The starting design is a 119-residue nanobody (VHH), paired with an excisionase-family DNA binding domain from Roseovarius. It has no well-defined seat on this target, as the prediction cannot place it reliably. All structures and outcomes described here are computed, with each design judged at its modelled interface, and none is measured.

Target sequence: MMNSKRKKVFFSIKEVADTLGVNERTVRRWITVGDLSGHRVGRQWRISLQDIEAFLSERYSRAHATSAKVLFWNV

Starting nanobody: EVQLLESGGGLVQPGGSLRLSCAASGRTFSGLLMAWFRQAPGKERELVSEILLFGSTKYADSVKGRFTISRDNSKNTLYLQMNSLKPEDTAVYYCNAFRFTDDGVDEYWGQGTLVTVSS

In silico complex, binder last:
């Protein structure tokens, strides 16, 4: 049985930028090139927590892809 | 530039506890992925625990239930509470931080702190 949890549903571009410490233009570029998923609702972008986590997970995986890469960075 | 400084390592007997700290100097690290890694002699560095952007935590199976990761954003400090320590936990423990930039990502490593669990 799955527990229902209340979660923060959506983030604006500004909220994502502020959270990640980047410019809003960078977040817009990520959306434009397809790295970060989101939906346009009226005049606002809505980016879900799941969208952000998928984006972070993919980039985190690249940074830590293999033990060899981790060992290389330890040198 | 962010500098990461680990502390809290030392010699402890099996079943003992230690708390590791990782202080970040310079910029705030709210919104970062942060993690602890460890490397035992002759072995590859392995992920021990991570704390995700919105506070959820993950642990290696070998430390689940014994180790607790936490962070205090007001002090820019990451913690690892290590309980019920075993000889196989002996390693150099490294703090890791992953910061997004407009051009990509930056990754930071501390110098490490030695934990020795010995009877």
């Amino acid at each position: 049985m799955m527990n229902s949890k209340r979660k923060k549903v959506f983030f604006s571009i500004k909220e994502v930028a502020d959270t990640l410490g980047v410019n809003e233009r960078t977040v817009r570029r990520w959306i434009t090139v397809g790295d970060l998923s989101g939906h346009r609702v009226g005049r606002q972008w809505r980016i879900s927590l799941q969208d952000i986590e998928a984006f972070l997970s993919e980039r985190y995986s690249r940074a830590h892809a293999t033990s060899a890469k981790v060992l290389f960075w330890n040198v | 530039e962010v500098q990461l400084l680990e502390s809290g390592g030392g010699l402890v007997q099996p079943g003992g506890s230690l708390r590791l700290s990782c202080a970040a100097s310079g910029r705030t690290f709210s919104g970062l992925l942060m993690a602890w890694f460890r490397q035992a002699p002759g072995k590859e560095r392995e992920l021990v625990s991570e704390i995700l952007l919105f506070g959820s935590t993950k642990y290696a199976d070998s430390v689940k239930g014994r180790f607790t990761i936490s962070r205090d954003n007001s002090k820019n400090t990451l913690y690892l509470q290590m309980n019920s320590l075993k000889p196989e936990d002996t390693a150099v423990y490294y703090c890791n931080a992953f910061r997004f930039t407009d051009d990509g990502v930056d990754e930071y490593w501390g110098q490490g702190t030695l934990v020795t669990v010995s009877s």

Residues are numbered sequentially along each chain, not by an antibody scheme. Every substitution is in the nanobody, and each variant is built on and compared with the working design, the best one so far.

## Variant 1: L32M

L32M puts a more flexible hydrophobic side chain in CDR1, where Leu32 has no assignable contacts. Computed binding is essentially unchanged. The complex remains poorly defined, and the starting sequence stays the working design.

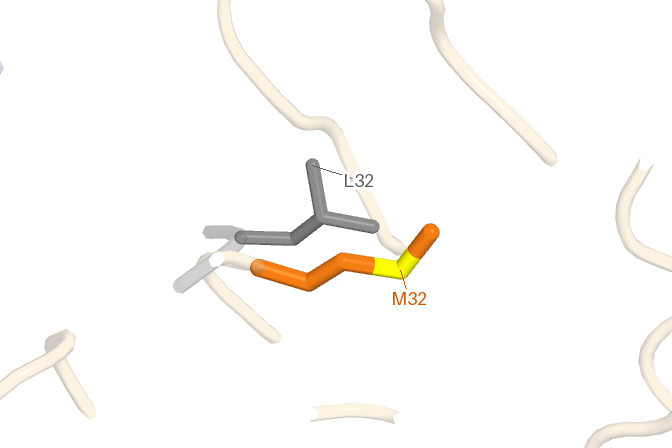
L32M, with no target residue near enough to draw; close-ups show old side chains in gray, new ones in orange and target residues in blue. Each close-up shows one of several predicted models, with close polar atoms joined by dashes; the text goes by what most predictions agree on, which may be fewer bonds.

## Variant 2: L33I and E107D

L33I moves a side-chain branch next to the CDR1 backbone, and E107D shortens an acid in CDR3. Neither original residue has a known partner. The pair is predicted to stabilize the complex greatly, and both are carried forward.

The nanobody now has a defined position. Ile33 lies against target Leu56 and Tyr60, while Asp107 hydrogen bonds to target His64. A hydrophobic contact and a polar anchor along one helix plausibly fix the orientation, though their separate contributions are unknown.

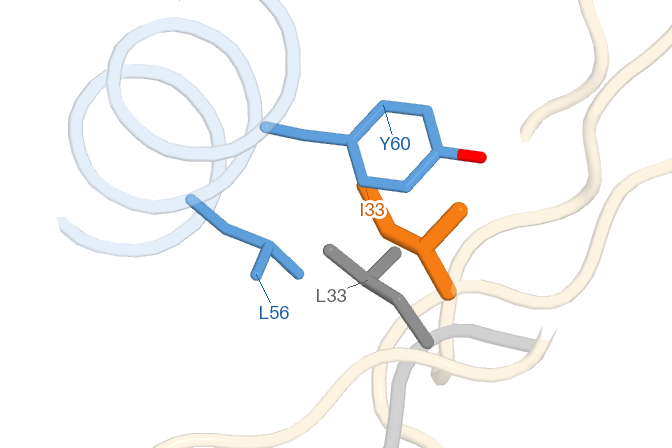
L33I with target Leu56 and Tyr60.

## Variant 3: F54W

F54W enlarges a CDR2 ring that rests on target Phe11, Thr19 and Leu49. Computed binding rises sharply, and Trp54 joins the working design.

The indole gives up Phe11, keeps Thr19 and Leu49, and reaches target Ile52, Glu53 and Leu56, with a hydrogen bond to Glu53. Its broader face probably covers this largely hydrophobic patch better, and its NH supplies a donor that phenylalanine lacks.

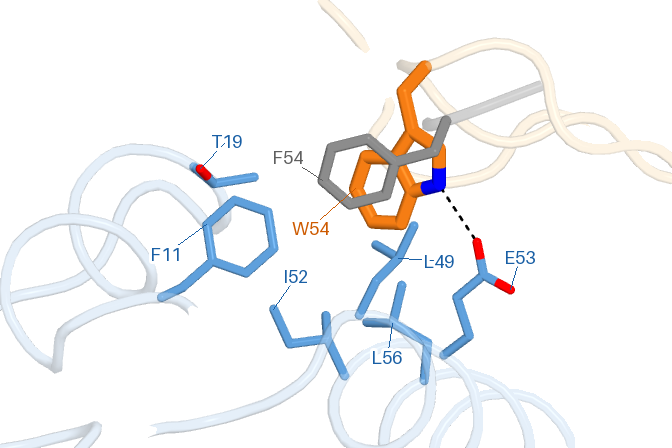
F54W with target Phe11, Thr19, Leu49, Ile52, Glu53 and Leu56.

## Variant 4: G31Q and D102N

G31Q adds a side chain at a CDR1 glycine with no consistent target contact. D102N neutralizes a CDR3 aspartate that touches target Val22 and Asn23 and hydrogen bonds to Thr26, to the Asn23 backbone and, through its own backbone, to Arg29. The calculation strongly disfavors the pair, and it is dropped.

Asn102 retains all these contacts, but the nanobody shifts. Gln31 meets target Leu20, which the binder's Leu32 leaves, and Trp54 loses target Leu56 and the Glu53 hydrogen bond while gaining Phe11. Suspicion falls on position 31.

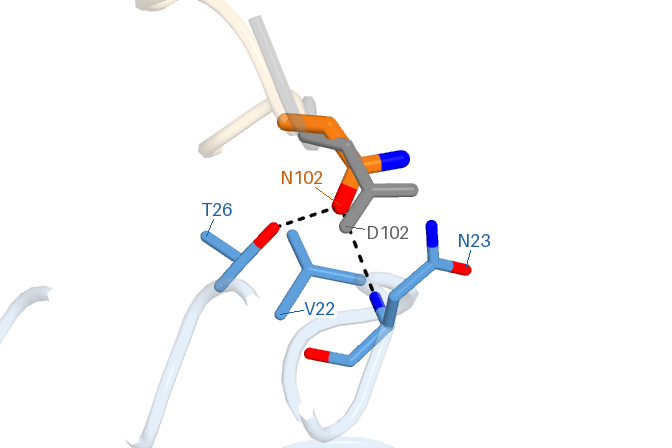
D102N with target Val22, Asn23 and Thr26.

## Variant 5: G31Q

G31Q now stands alone, replacing the glycine that has no steady partner. Computed binding falls steeply, so Gly31 stays.

Gln31 again takes over target Leu20 from Leu32, and Trp54 changes contacts in the same way. This substitution is therefore enough to explain the previous loss. A side chain here may crowd the interface, or the loop may need glycine's backbone freedom.

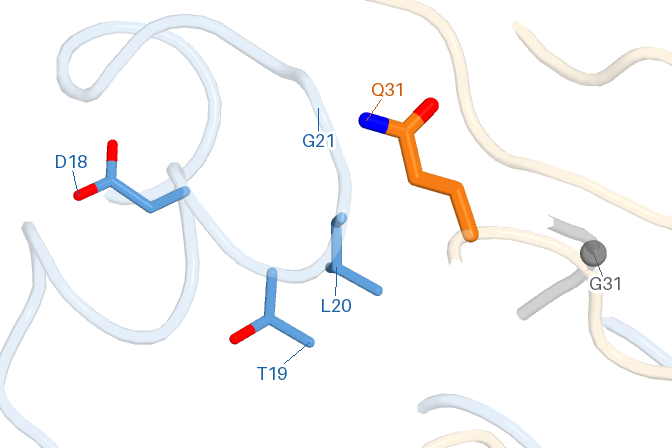
G31Q, with the old binder laid onto the new pose, beside target Asp18, Thr19, Leu20 and Gly21.

## Variant 6: G31I and W54F

G31I puts a branched hydrocarbon at the same glycine, and W54F shrinks the ring spanning target Thr19, Leu49, Ile52, Glu53 and Leu56. The combination is predicted to destabilize the complex and is set aside.

Ile31 also displaces Leu32 from target Leu20, and Phe54 reaches only Phe11, Thr19 and Leu49 as the nanobody shifts. Reversing F54W probably costs something, so the effect of Ile31 cannot be separated.

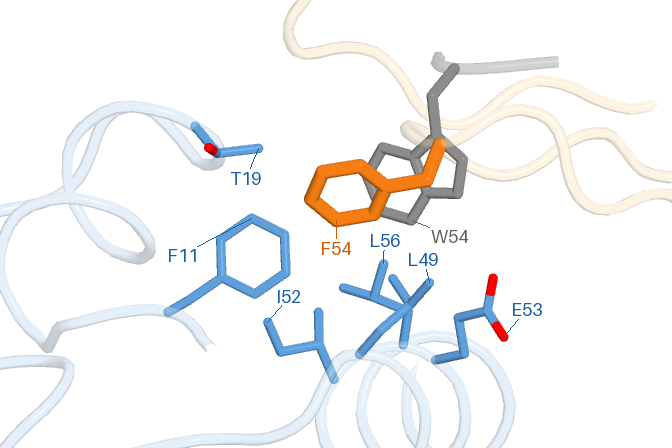
W54F with target Phe11, Thr19, Leu49, Ile52, Glu53 and Leu56.

## Variant 7: A35P and F98Y

A35P changes an alanine at the end of CDR1 that grazes target Tyr60. F98Y adds a hydroxyl to a CDR3 ring lying against target Tyr60 and Ala63. The calculation heavily disfavors this variant, and neither change is kept.

The nanobody can no longer be placed reliably. Proline may disrupt the strand beneath CDR1, or the hydroxyl may fit poorly, but there are no contacts to decide between them.

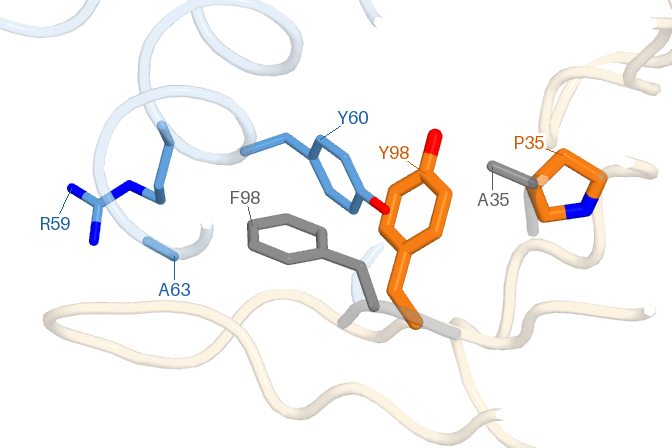
F98Y and A35P with target Arg59, Tyr60 and Ala63.

## Variant 8: L32M and W54F

L32M replaces a leucine that now touches target Leu20 and Leu56, while W54F removes the indole from the patch around target Leu49 and Ile52. Computed binding goes down, and the working design stands.

Met32 finds no lasting partner, and Phe54 again covers just Phe11, Thr19 and Leu49. The nanobody moves, taking its Phe100 off target Leu20. Thinner hydrophobic coverage is a likely cause, and either substitution could contribute.

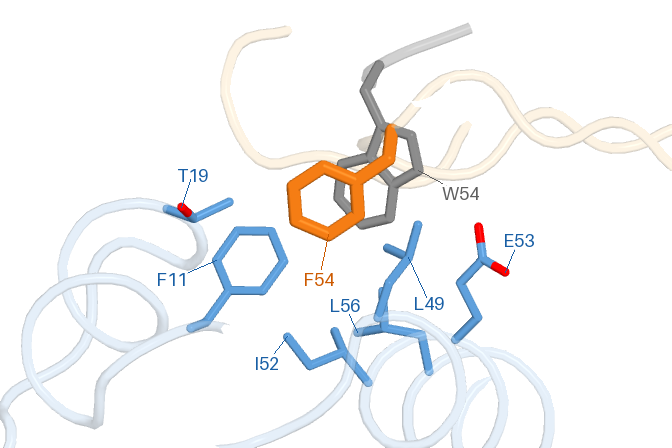
W54F beside target Phe11, Thr19, Leu49, Ile52, Glu53 and Leu56.

## Variant 9: D102N

D102N alone removes the charge from the residue contacting target Val22, Asn23, Thr26 and Arg29. The calculation is indifferent, and Asp102 is retained.

Asn102 preserves the hydrogen bonds and adds one to target Asn23. Size and hydrogen bonding seem to matter more than charge here, which makes sense given that the link to target Arg29 uses the binder's backbone.

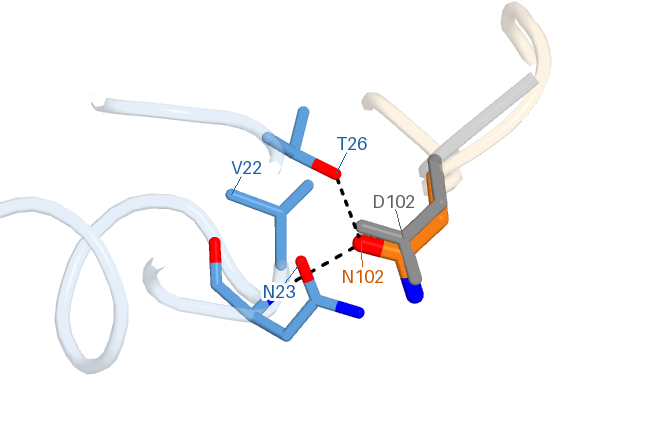
D102N beside target Val22, Asn23 and Thr26.

## Variant 10: W54L

W54L substitutes a smaller aliphatic group for the indole that covers the target from Thr19 across to Leu56. It is predicted to destabilize the complex severely and is discarded.

Leu54 holds only target Thr19 and Leu49, losing Ile52, Glu53 and Leu56. With the surrounding loop sequence unchanged, leucine seems too small to span the patch.

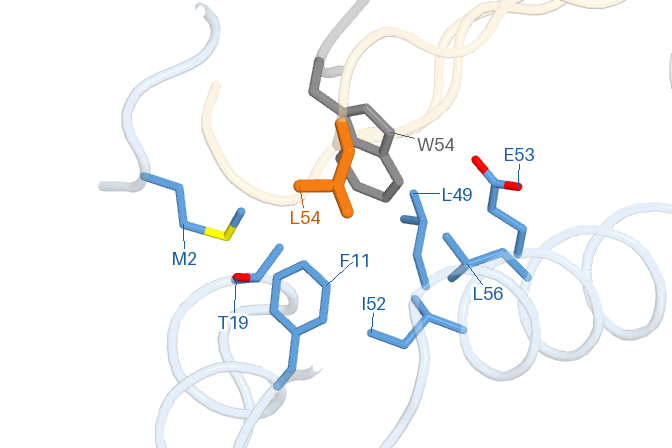
W54L with target Met2, Phe11, Thr19, Leu49, Ile52, Glu53 and Leu56.

## Variant 11: A35S, W54M and S56Y

A35S adds a hydroxyl near target Tyr60, and W54M puts a flexible chain on the Leu49 patch. S56Y enlarges a CDR2 serine that hydrogen bonds to target Glu53. Computed binding drops sharply, and all three are left behind.

No dependable placement emerges. Changing both of the binder's hydrogen-bond partners for Glu53 while reducing bulk at position 54 could be responsible, but no single substitution can be blamed.

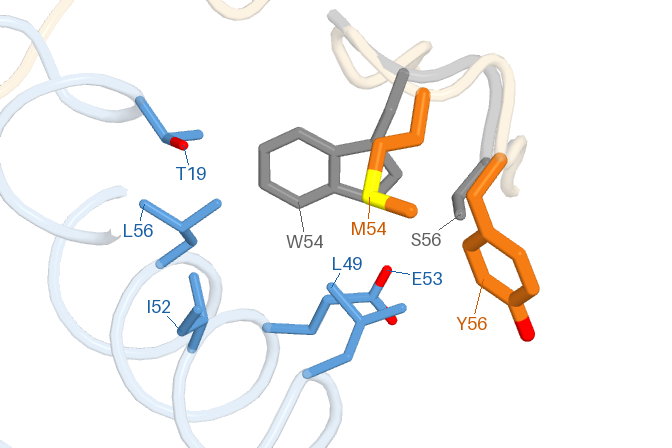
W54M and S56Y, with the variant laid onto the earlier design's pose, beside target Thr19, Leu49, Ile52, Glu53 and Leu56.

## Variant 12: L53P, W54L and D102N

L53P constrains CDR2 at a leucine that just brushes target Thr19. W54L shrinks the neighboring indole on the Leu49 patch, and D102N neutralizes the aspartate by target Asn23. Computed binding holds about level, so the working design is unchanged.

The nanobody shifts, with Pro53 contacting target Leu56 and Leu54 now reaching Phe11 and Ile52 as well as Thr19 and Leu49. Since W54L alone is costly and D102N alone is neutral, proline probably compensates by reshaping the loop. Covering the patch appears to matter more than which residue covers it.

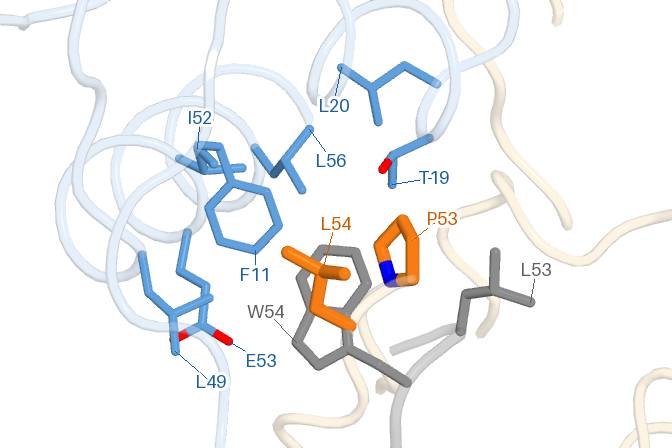
W54L and L53P with target Phe11, Thr19, Leu20, Leu49, Ile52, Glu53 and Leu56.

## Variant 13: L52R, L53V and F100M

In CDR2, L52R replaces a leucine lying against target Glu53, and L53V shortens the one brushing Thr19. In CDR3, F100M replaces a ring set among target Leu20, Trp30, Phe55, Leu56 and Arg59. The calculation favors the trio, which enters the working design.

Met100 keeps all those partners except Leu20, which Val53 now contacts. Arg52 only grazes target Glu53, with no salt bridge evident. Trp54 gains target Phe11 but loses its Glu53 hydrogen bond, and Leu32 leaves target Leu20, so neither lost contact is indispensable. Better hydrophobic fit may explain the gain, which cannot be assigned to one substitution.

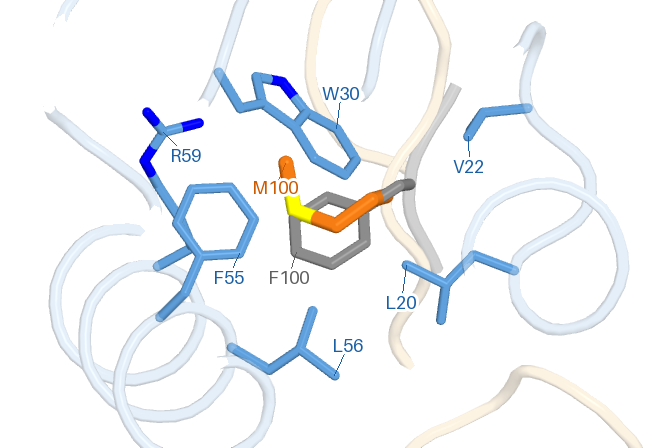
F100M with target Leu20, Val22, Trp30, Phe55, Leu56 and Arg59.

## Variant 14: W54T

W54T puts a small polar residue where the indole now contacts target Phe11, Thr19, Leu49 and Ile52. A large destabilization is predicted, and Trp54 remains.

The complex loses its defined arrangement. Threonine presumably offers too little nonpolar surface to anchor CDR2 on this patch.

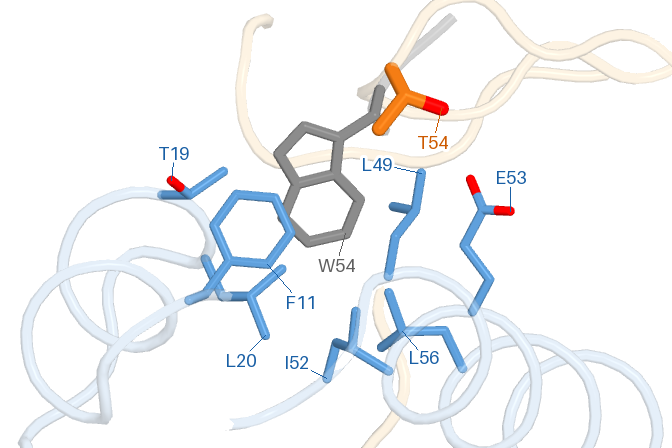
W54T, with the variant laid onto the earlier design's pose, beside target Phe11, Thr19, Leu20, Leu49, Ile52, Glu53 and Leu56.

## Variant 15: D107E

D107E lengthens by one methylene the acid that rests against target His64 and hydrogen bonds to it. Computed binding goes down markedly, so Asp107 stays.

Glu107 hardly reaches His64 and the nanobody shifts, breaking the hydrogen bond from its Asn96 to target Tyr60 and moving Phe98 off target Arg59. With charge unchanged, side-chain geometry is the likely cause. This suggests that E107D contributed to the gain in variant 2.

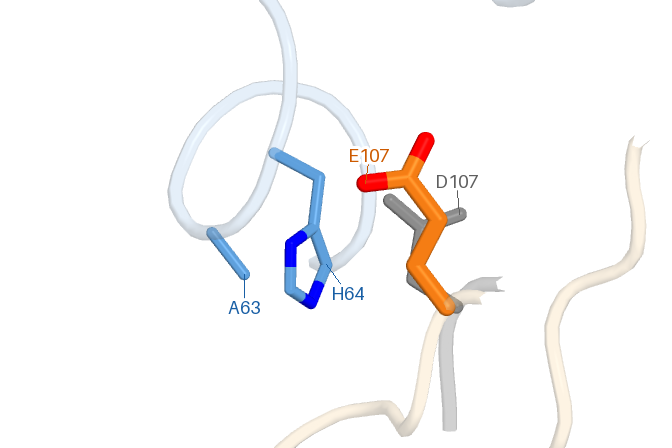
D107E with target Ala63 and His64.

## Variant 16: S30A, F98I and D107Y

S30A trims a CDR1 serine that skims target Thr19. F98I removes the ring contacting target Arg59, Tyr60 and Ala63, and D107Y replaces the hydrogen-bond partner of target His64. The set is strongly disfavored by the calculation and is not adopted.

Ala30 still skims Thr19, while Ile98 keeps only Tyr60. In the shifted complex, Tyr107 lies against target Tyr60, Ala63 and His64 without hydrogen bonding. Its added bulk apparently cannot make up for the lost polar anchor and ring, though the effects are not separable.

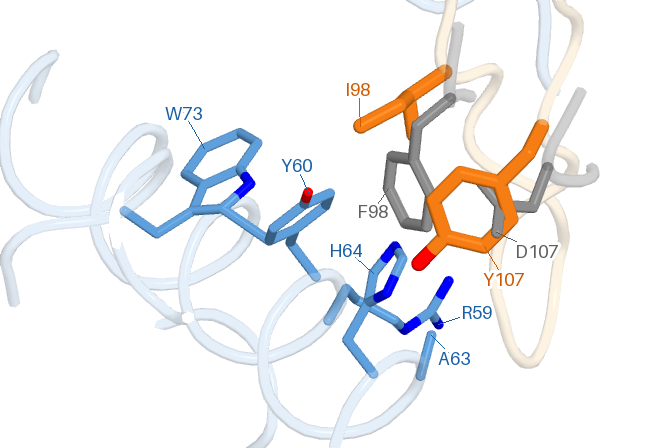
D107Y and F98I with target Arg59, Tyr60, Ala63, His64 and Trp73.

## What the predictions favor

The best design is variant 13, carrying L33I, L52R, L53V, F54W, F100M and E107D. Its interface is confidently modelled, and its computed binding is far above that of the start.

Final nanobody: EVQLLESGGGLVQPGGSLRLSCAASGRTFSGLIMAWFRQAPGKERELVSEIRVWGSTKYADSVKGRFTISRDNSKNTLYLQMNSLKPEDTAVYYCNAFRMTDDGVDDYWGQGTLVTVSS

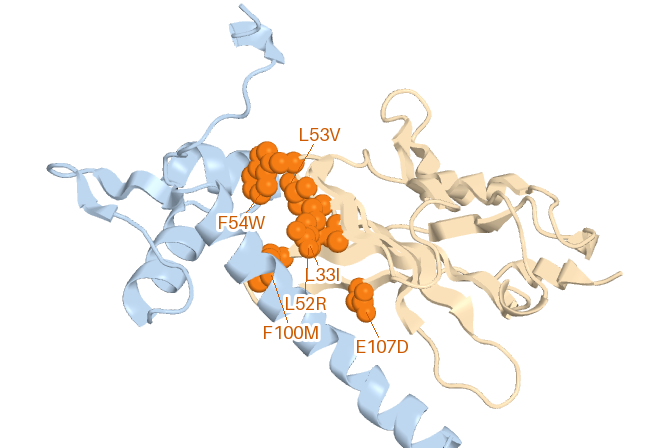
The final complex, with the target pale blue, the binder pale orange and side chains that differ from the start as orange spheres.

The predictions favor broad hydrophobic coverage with well-placed polar anchors. The target's Phe11, Thr19, Leu49 and Ile52 patch prefers a large nonpolar side chain at binder position 54, with tryptophan the best tried. Binder Val53 covers target Leu20, Ile33 covers Leu56 and Tyr60, Met100 sits among Trp30, Phe55, Leu56 and Arg59, and Phe98 lies along Arg59, Tyr60 and Ala63.

Among the polar contacts, target His64 prefers the short Asp107, and the surface around target Asn23 and Thr26 accepts aspartate or asparagine at binder position 102. Binder Asn96 hydrogen bonds to target Tyr60 and His64, and Ser56 to Glu53.

The calculations argue against replacing binder Gly31 with a bulky residue, lengthening Asp107, or shrinking Trp54 without a compensating change in its loop. Changes at binder positions 35, 56 and 98 also warrant caution, although they fare badly only in combinations and are untested alone.